Mutating a nanobody against a Glomeromycetes BTB/POZ protein

The target is a BTB/POZ protein from Glomeromycetes: MTTQLNLDRENEVMFAREETIILNVGGVKYETYPSTLTAFPDTLLGTMFQERNREMLHPKNGNEYFIDRNGYAFRYILEFYRNGKILWSDRADKNLVAVTREELDQEIDYFQIPVKDIAVTSV

The starting nanobody, numbered sequentially along its chain: QVQLVESGGGLVQAGDSLRLSCAASGRTSGIVDMAWFRQAPGKEREFVAAIQLLTLYEYYADSVRGRFTISKDNAKNTVNLRMNSLKSEDTAIYYCAAMSLKSLTPRFGPEDMDYWGQGTQVTVSS

Folding the sequences together gives this model.
């Protein structure tokens, strides 16, 4: 078993094999990569998951982080990290638990998401 | 601006328990950690306990581990310190403190805290 070949190869393998994490938001589980969050480093989650803050992360079962927030609203927060904007609609959620704009705005403020990146779809 | 107000201090006997509360108000969304410090007469302010608000992870000074419990009351925006098996050396002014996201660091020195309460006296008589 090769323990360590050299730093460049180890860094390449670790980057290419980033493990997912589970964000358990109020009982609703979301799977994503740490790098998805850190792409926006000035947000709450983008800051918390940076390398310098790793020792403050205390996951359950190695990769699950409980967050005592509105889990249904969090789907829009996570889409901000994935796409750089929030697409909220009061009529697009027929198969999902409804989230009011007020509920979403509370989570945007909590997670410190830039508000100018909100787009609203109607119809 | 964040304001921190401690309550629950008082005079108790050694072996007793006491519960301190810290209520946070103002622009609290930027606060990531809340902590308790204490200062005995003639001594420097020292770390007691902290809670990370996002994950609810708890940190304790060795001198209080197993005796003190920090917790967050989600409904009231309040952090509590339950102090059991109190000793005379626990006599101090207890301060609530908070760390903002901009100042986030894994250390809990007094210089790392952005906001402070005015303190509440705890006196433990033998």
């Amino acid at each position: 078993m090769t323990t360590q070949l050299n730093l460049d190869r180890e860094n390449e393998v670790m980057f290419a094999r980033e493990e997912t994490i589970i964000l358990n938001v109020g009982g609703v589980k979301y799977e994503t990569y740490p790098s998805t969050l850190t792409a926006f480093p000035d947000t709450l989650l983008g800051t918390m998951f940076q390398e310098r803050n790793r020792e403050m992360l205390h996951p359950k079962n190695g990769n699950e982080y409980f967050i005592d927030r509105n889990g249904y609203a969090f789907r829009y927060i996570l889409e901000f990290y994935r796409n750089g904007k929030i697409l909220w609609s009061d009529r697009a959620d027929k198969n999902l638990v409804a989230v009011t704009r007020e509920e979403l705005d509370q989570e945007i403020d909590y997670f410190q998401i830039p508000v100018k990146d909100i787009a609203v779809t109607s119809v | 601006q964040v304001q921190l107000v401690e309550s629950g201090g008082g005079l108790v006997q050694a072996g007793d328990s006491l519960r301190l509360s810290c209520a946070a108000s103002g622009r609290t969304s930027g606060i990531v950690d809340m902590a308790w410090f204490r200062q005995a007469p003639g001594k420097e302010r020292e770390f007691v306990a902290a809670i990370q608000l996002l994950t609810l992870y708890e940190y304790y000074a060795d001198s209080v581990r197993g005796r003190f419990t920090i917790s967050k009351d989600n409904a009231k925006n309040t952090v509590n310190l339950r102090m059991n098996s109190l000793k005379s050396e626990d006599t101090a002014i207890y301060y609530c403190a908070a760390m903002s996201l901009k100042s986030l660091t894994p250390r809990f020195g007094p210089e790392d805290m952005d906001y402070w309460g005015q303190g509440t006296q705890v006196t433990v008589s033998s």

Everything said here about structures and binding comes from computational prediction, with nothing measured.

The first candidate makes three mutations in the starting nanobody, our initial template: Y59→H in CDR2, and L104→N and P106→E in CDR3. Y59 hydrogen-bonds to target H58, L104 lies against target M48, N53 and M56, and P106 against E55 and M56. The candidate is predicted to bind much worse and has no reliable pose. Polar groups beside two methionines are a plausible cause, but no single mutation can be blamed.

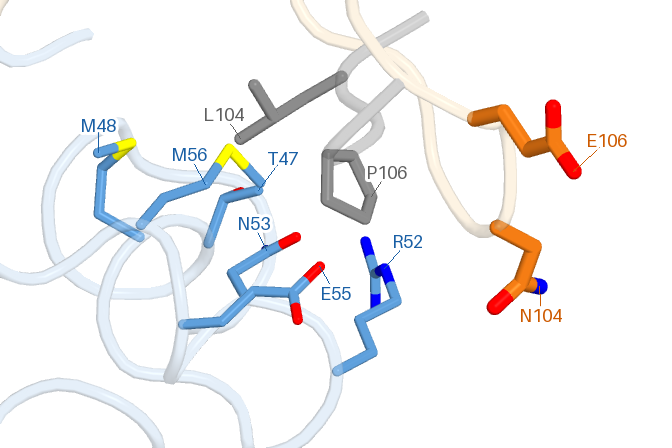
L104→N and P106→E overlaid on the template's pose near target M48, N53, E55 and M56, with old side chains gray, new ones orange and target residues blue. These views use one predicted model apiece and draw its polar contacts as dashes; the text follows the consensus of the predictions, so the two can differ.

Y59→E alone replaces the tyrosine that hydrogen-bonds to target H58. Predicted binding is about the same, and the template stays. The glutamate finds no steady partner, which suggests that this hydrogen bond is dispensable.

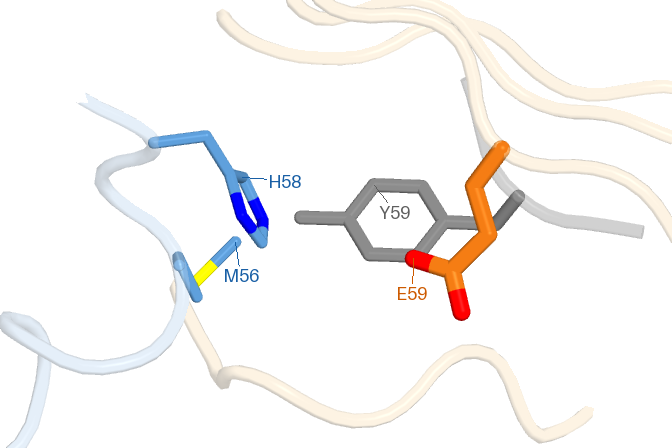
Y59→E beside target M56 and H58.

Q52→H changes a CDR2 glutamine that hydrogen-bonds to the backbone of target M56. This is predicted to impair binding. No dependable pose emerges; perhaps the rigid ring fits poorly where glutamine could bend.

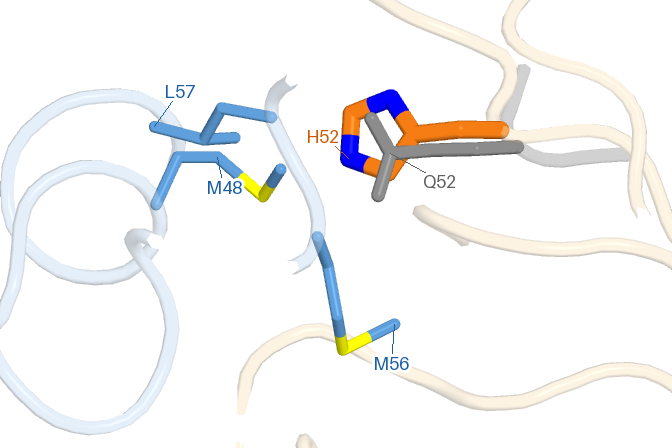
Q52→H with target M48, M56 and L57.

In CDR2, Y57 rests against target H58, and the next candidate tries Y57→R. It is predicted to bind much worse. The complex cannot be placed with confidence, so it is only a guess that a long, positive side chain suits the histidine's surroundings badly.

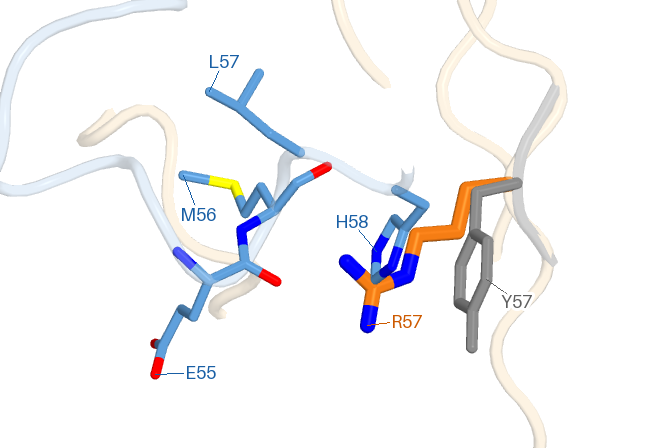
Y57→R overlaid on the template's pose, with target E55, M56, L57 and H58.

G30→S adds a small side chain in CDR1, where the glycine grazes target Q112. Predicted binding is essentially unchanged, and the mutation is not kept. Serine also just brushes Q112, while binder S29 gains a hydrogen bond to target D109 that apparently adds little.

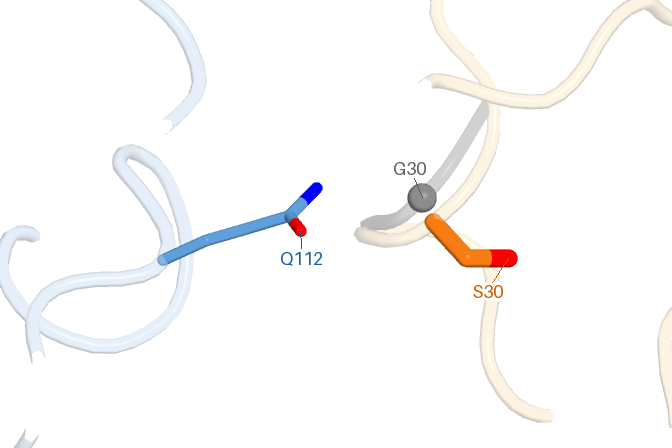
G30→S near target Q112.

Y57→L swaps the ring lying against target H58 for a branched hydrocarbon. The swap is predicted to impair binding, though less than arginine. With no trustworthy pose, the most one can infer is that hydrophobicity alone does not replace this tyrosine.

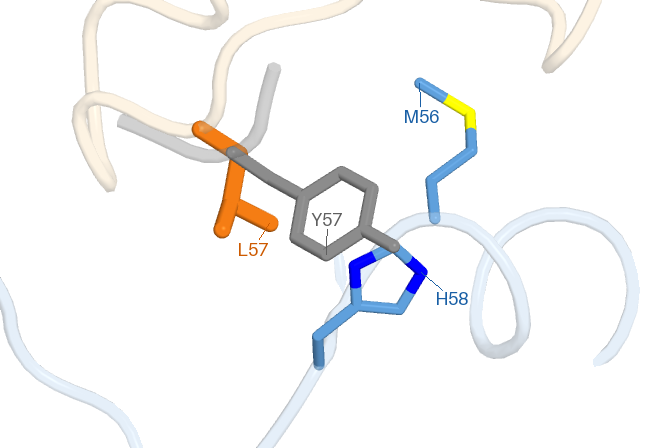
Y57→L beside target M56 and H58.

Three CDR2 mutations come together in L54→F, Y57→P and Y59→V. L54 sits against target M48 and I67, and both tyrosines contact target H58. The combination is predicted to impair binding greatly, and its placement is uncertain. Crowding at 54, a bent loop at 57 or lost H58 contacts could each contribute.

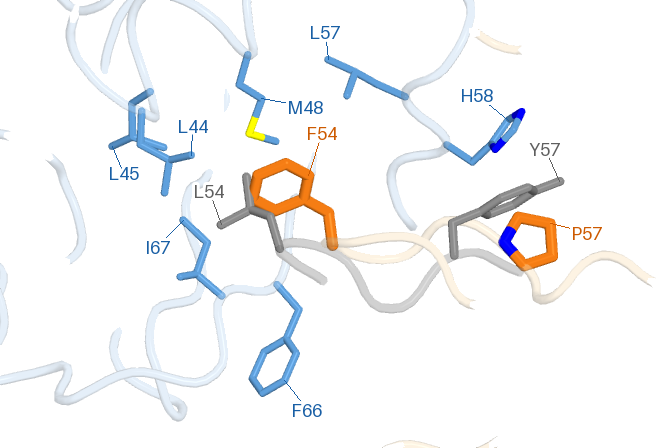
L54→F and Y57→P with target L44, M48, H58 and I67.

Another candidate combines Q52→Y, Y57→E and P106→V. The old residues contact, respectively, the target's M56 backbone, H58, and the E55 and M56 pair. It is predicted to bind much worse and yields no credible pose. A ring at 52 may be awkward, as with histidine, but the three effects cannot be separated.

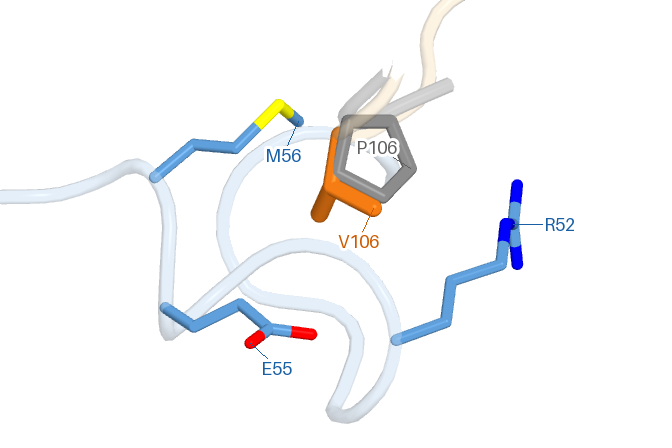
P106→V near target R52, E55 and M56.

L54→N puts a polar amide in place of the leucine touching target M48 and I67. This mutation is predicted to impair binding severely. No contacts can be read reliably, but since the two side chains are similar in size, the likely problem is polarity in a hydrophobic patch.

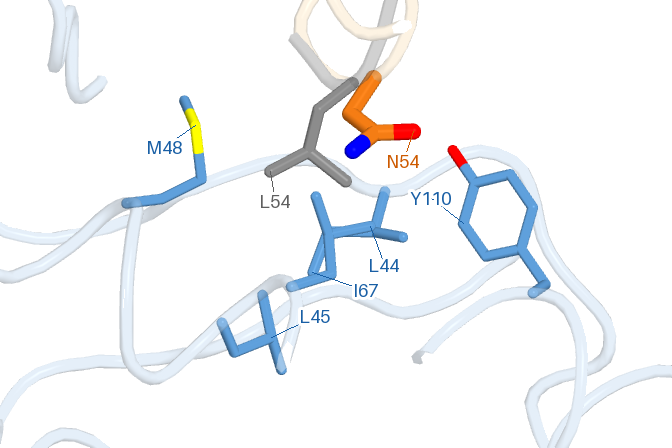
L54→N overlaid on the template's pose among target L44, L45, M48, I67 and Y110.

Q52→V exchanges the glutamine bonded to the target's M56 backbone for a small, branched side chain. The candidate is predicted to bind better and becomes the template. V52 now nestles against M56, binder V32 meets target L44, and binder S29 hydrogen-bonds to target D109. Compact nonpolar contact seems to suit this methionine better than either the hydrogen bond or a ring.

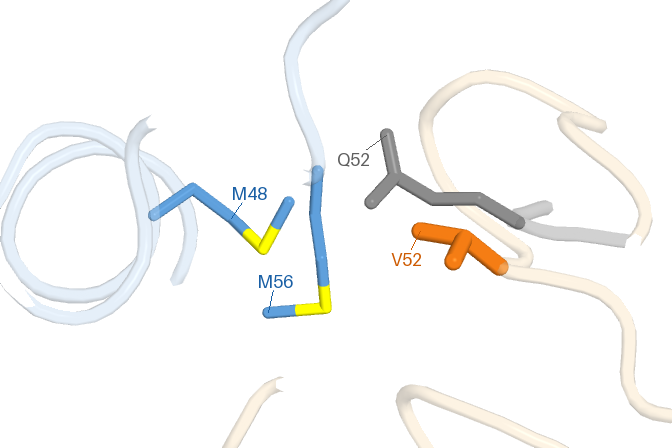
Q52→V beside target M48 and M56.

In this template, L54 touches target L45, M48, I67 and Y110, and L54→A trims it to a methyl group. The result is predicted to bind much worse, with no well-defined pose. Alanine is nonpolar but probably covers too little of the patch.

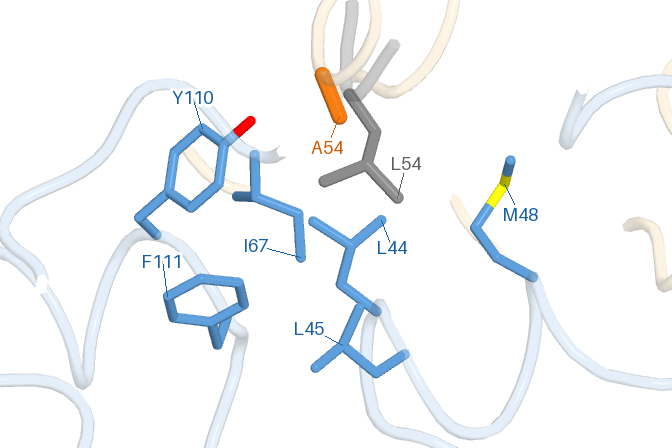
L54→A overlaid on the template's pose, with target L45, M48, I67 and Y110.

Next come L53→D and L54→P in CDR2, with M113→F in CDR3. L53 only skims target Y110, L54 occupies the patch just described, and M113 has no lasting target contact. Together they are predicted to improve binding greatly, and all three enter the template. D53 leans on Y110 and hydrogen-bonds to it, while P54 contacts target L44, M48, L57, I67 and Y110. F113 makes no steady contact, and the bond from binder S29 to target D109 disappears. Proline's compact ring may fit the patch while stiffening the loop, and aspartate is a natural partner for a tyrosine hydroxyl, but the credit belongs to the set.

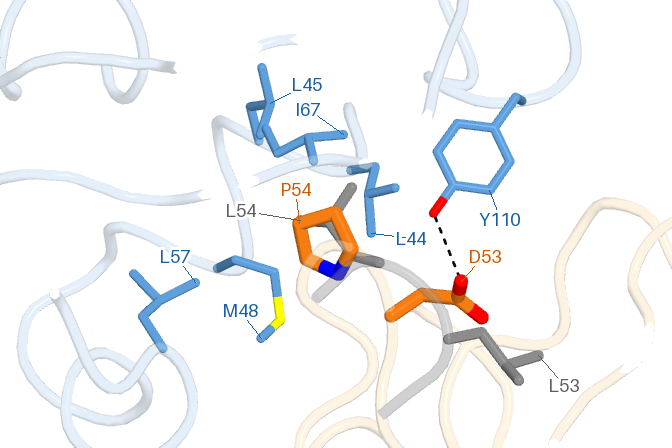
L53→D and L54→P, with the old binder overlaid on the new pose, among target L44, M48, L57, I67 and Y110.

D33→I changes a CDR1 aspartate that has no consistent contact with the target. It is predicted to improve binding and is carried forward. I33 itself only grazes target M56, but binder F108 now reaches that methionine and binder T55 settles against target Y65. The benefit may be indirect, with removal of a charge letting nonpolar groups close around M56.

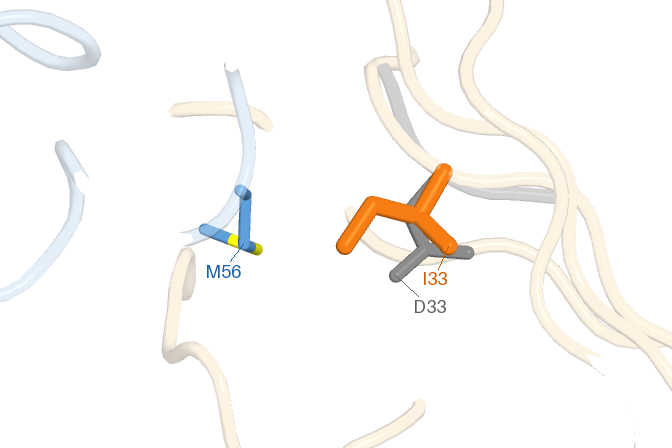
D33→I near target M56.

Y57→T puts a small hydroxyl-bearing residue where the tyrosine rests on target H58. The candidate is predicted to bind about as well as the template, which keeps Y57. T57 touches target L57 and H58 and hydrogen-bonds to the L57 backbone. Binder S29, V32 and I33 gain contacts with target Q112, M48 and M56, respectively, while binder V52 and L104 lose M56 and P54 loses L57. These changes appear to cancel, so a ring is not essential here, at least in this template.

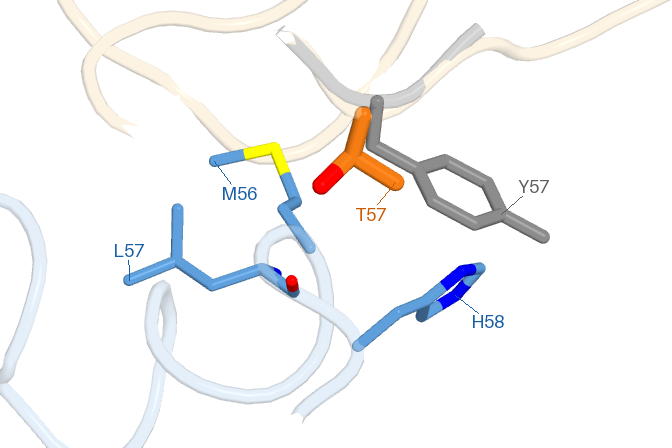
Y57→T with target M56, L57 and H58.

V52→I, D53→M and Y59→K alter the residues that contact target M56, Y110 and H58, respectively. This candidate is predicted to bind worse. I52 still touches M56, but M53 hardly reaches Y110 and K59 has no stable partner. Binder P54 loses target L57, I67 and Y110 and forms a backbone hydrogen bond with target D68. Binder L56 also meets D68, and binder Y57 hydrogen-bonds to H58. The loop seems to slide partly off the hydrophobic patch, possibly for want of the D53 hydrogen bond, though that mutation is not isolated.

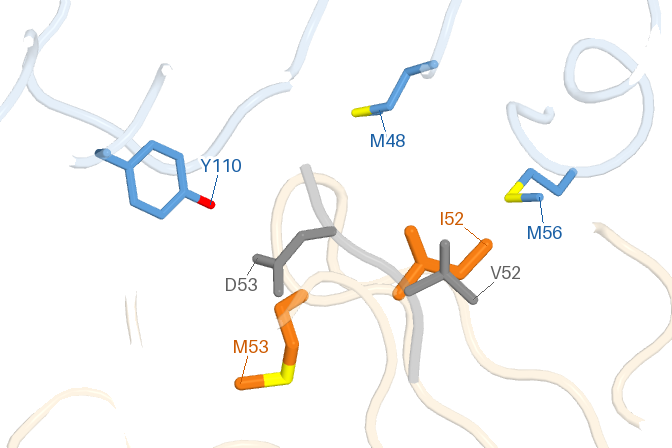
V52→I and D53→M with target M48, M56 and Y110.

P54→K replaces the proline lying against target L44, M48, L57, I67 and Y110. It is predicted to impair binding greatly, leaving no convincing pose. Burying a charge among those side chains is probably too costly.

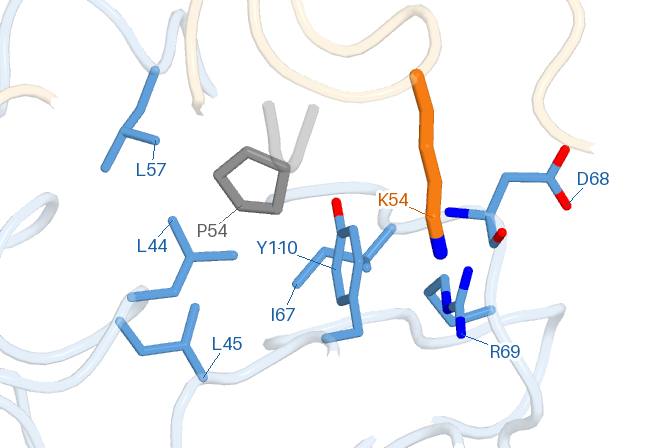
P54→K overlaid on the template's pose, with target L44, L57, I67 and Y110.

The best design carries D33→I, Q52→V, L53→D, L54→P and M113→F. It has a confidently modelled interface and is predicted to bind much better than the starting nanobody.

Its sequence is: QVQLVESGGGLVQAGDSLRLSCAASGRTSGIVIMAWFRQAPGKEREFVAAIVDPTLYEYYADSVRGRFTISKDNAKNTVNLRMNSLKSEDTAIYYCAAMSLKSLTPRFGPEDFDYWGQGTQVTVSS

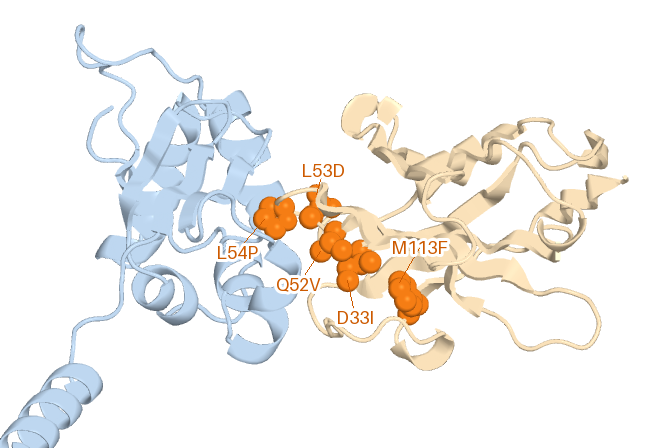
The whole final complex, with the target pale blue, the binder pale orange and side chains that differ from the start as orange spheres.

For this target, the predictions favor close nonpolar contact in two places. One is the patch of target L44, M48, L57, I67 and Y110, served by binder position 54. Leucine works there, and proline beside D53, which hydrogen-bonds to Y110, belongs to the best combination. The other is target M56, surrounded by binder V52, L104, P106 and F108, with isoleucine preferred over aspartate nearby at 33. Binder V32 and L101 add contact with target L44, and T55 with target L57 and Y65, though these are untested.

Beside target H58, the predictions favor tyrosine or threonine at binder position 57, both neutral with a hydroxyl, while Y59→E and G30→S make little difference. They argue against alanine, asparagine or lysine at 54, histidine and perhaps other rings at 52, and arginine or leucine at 57.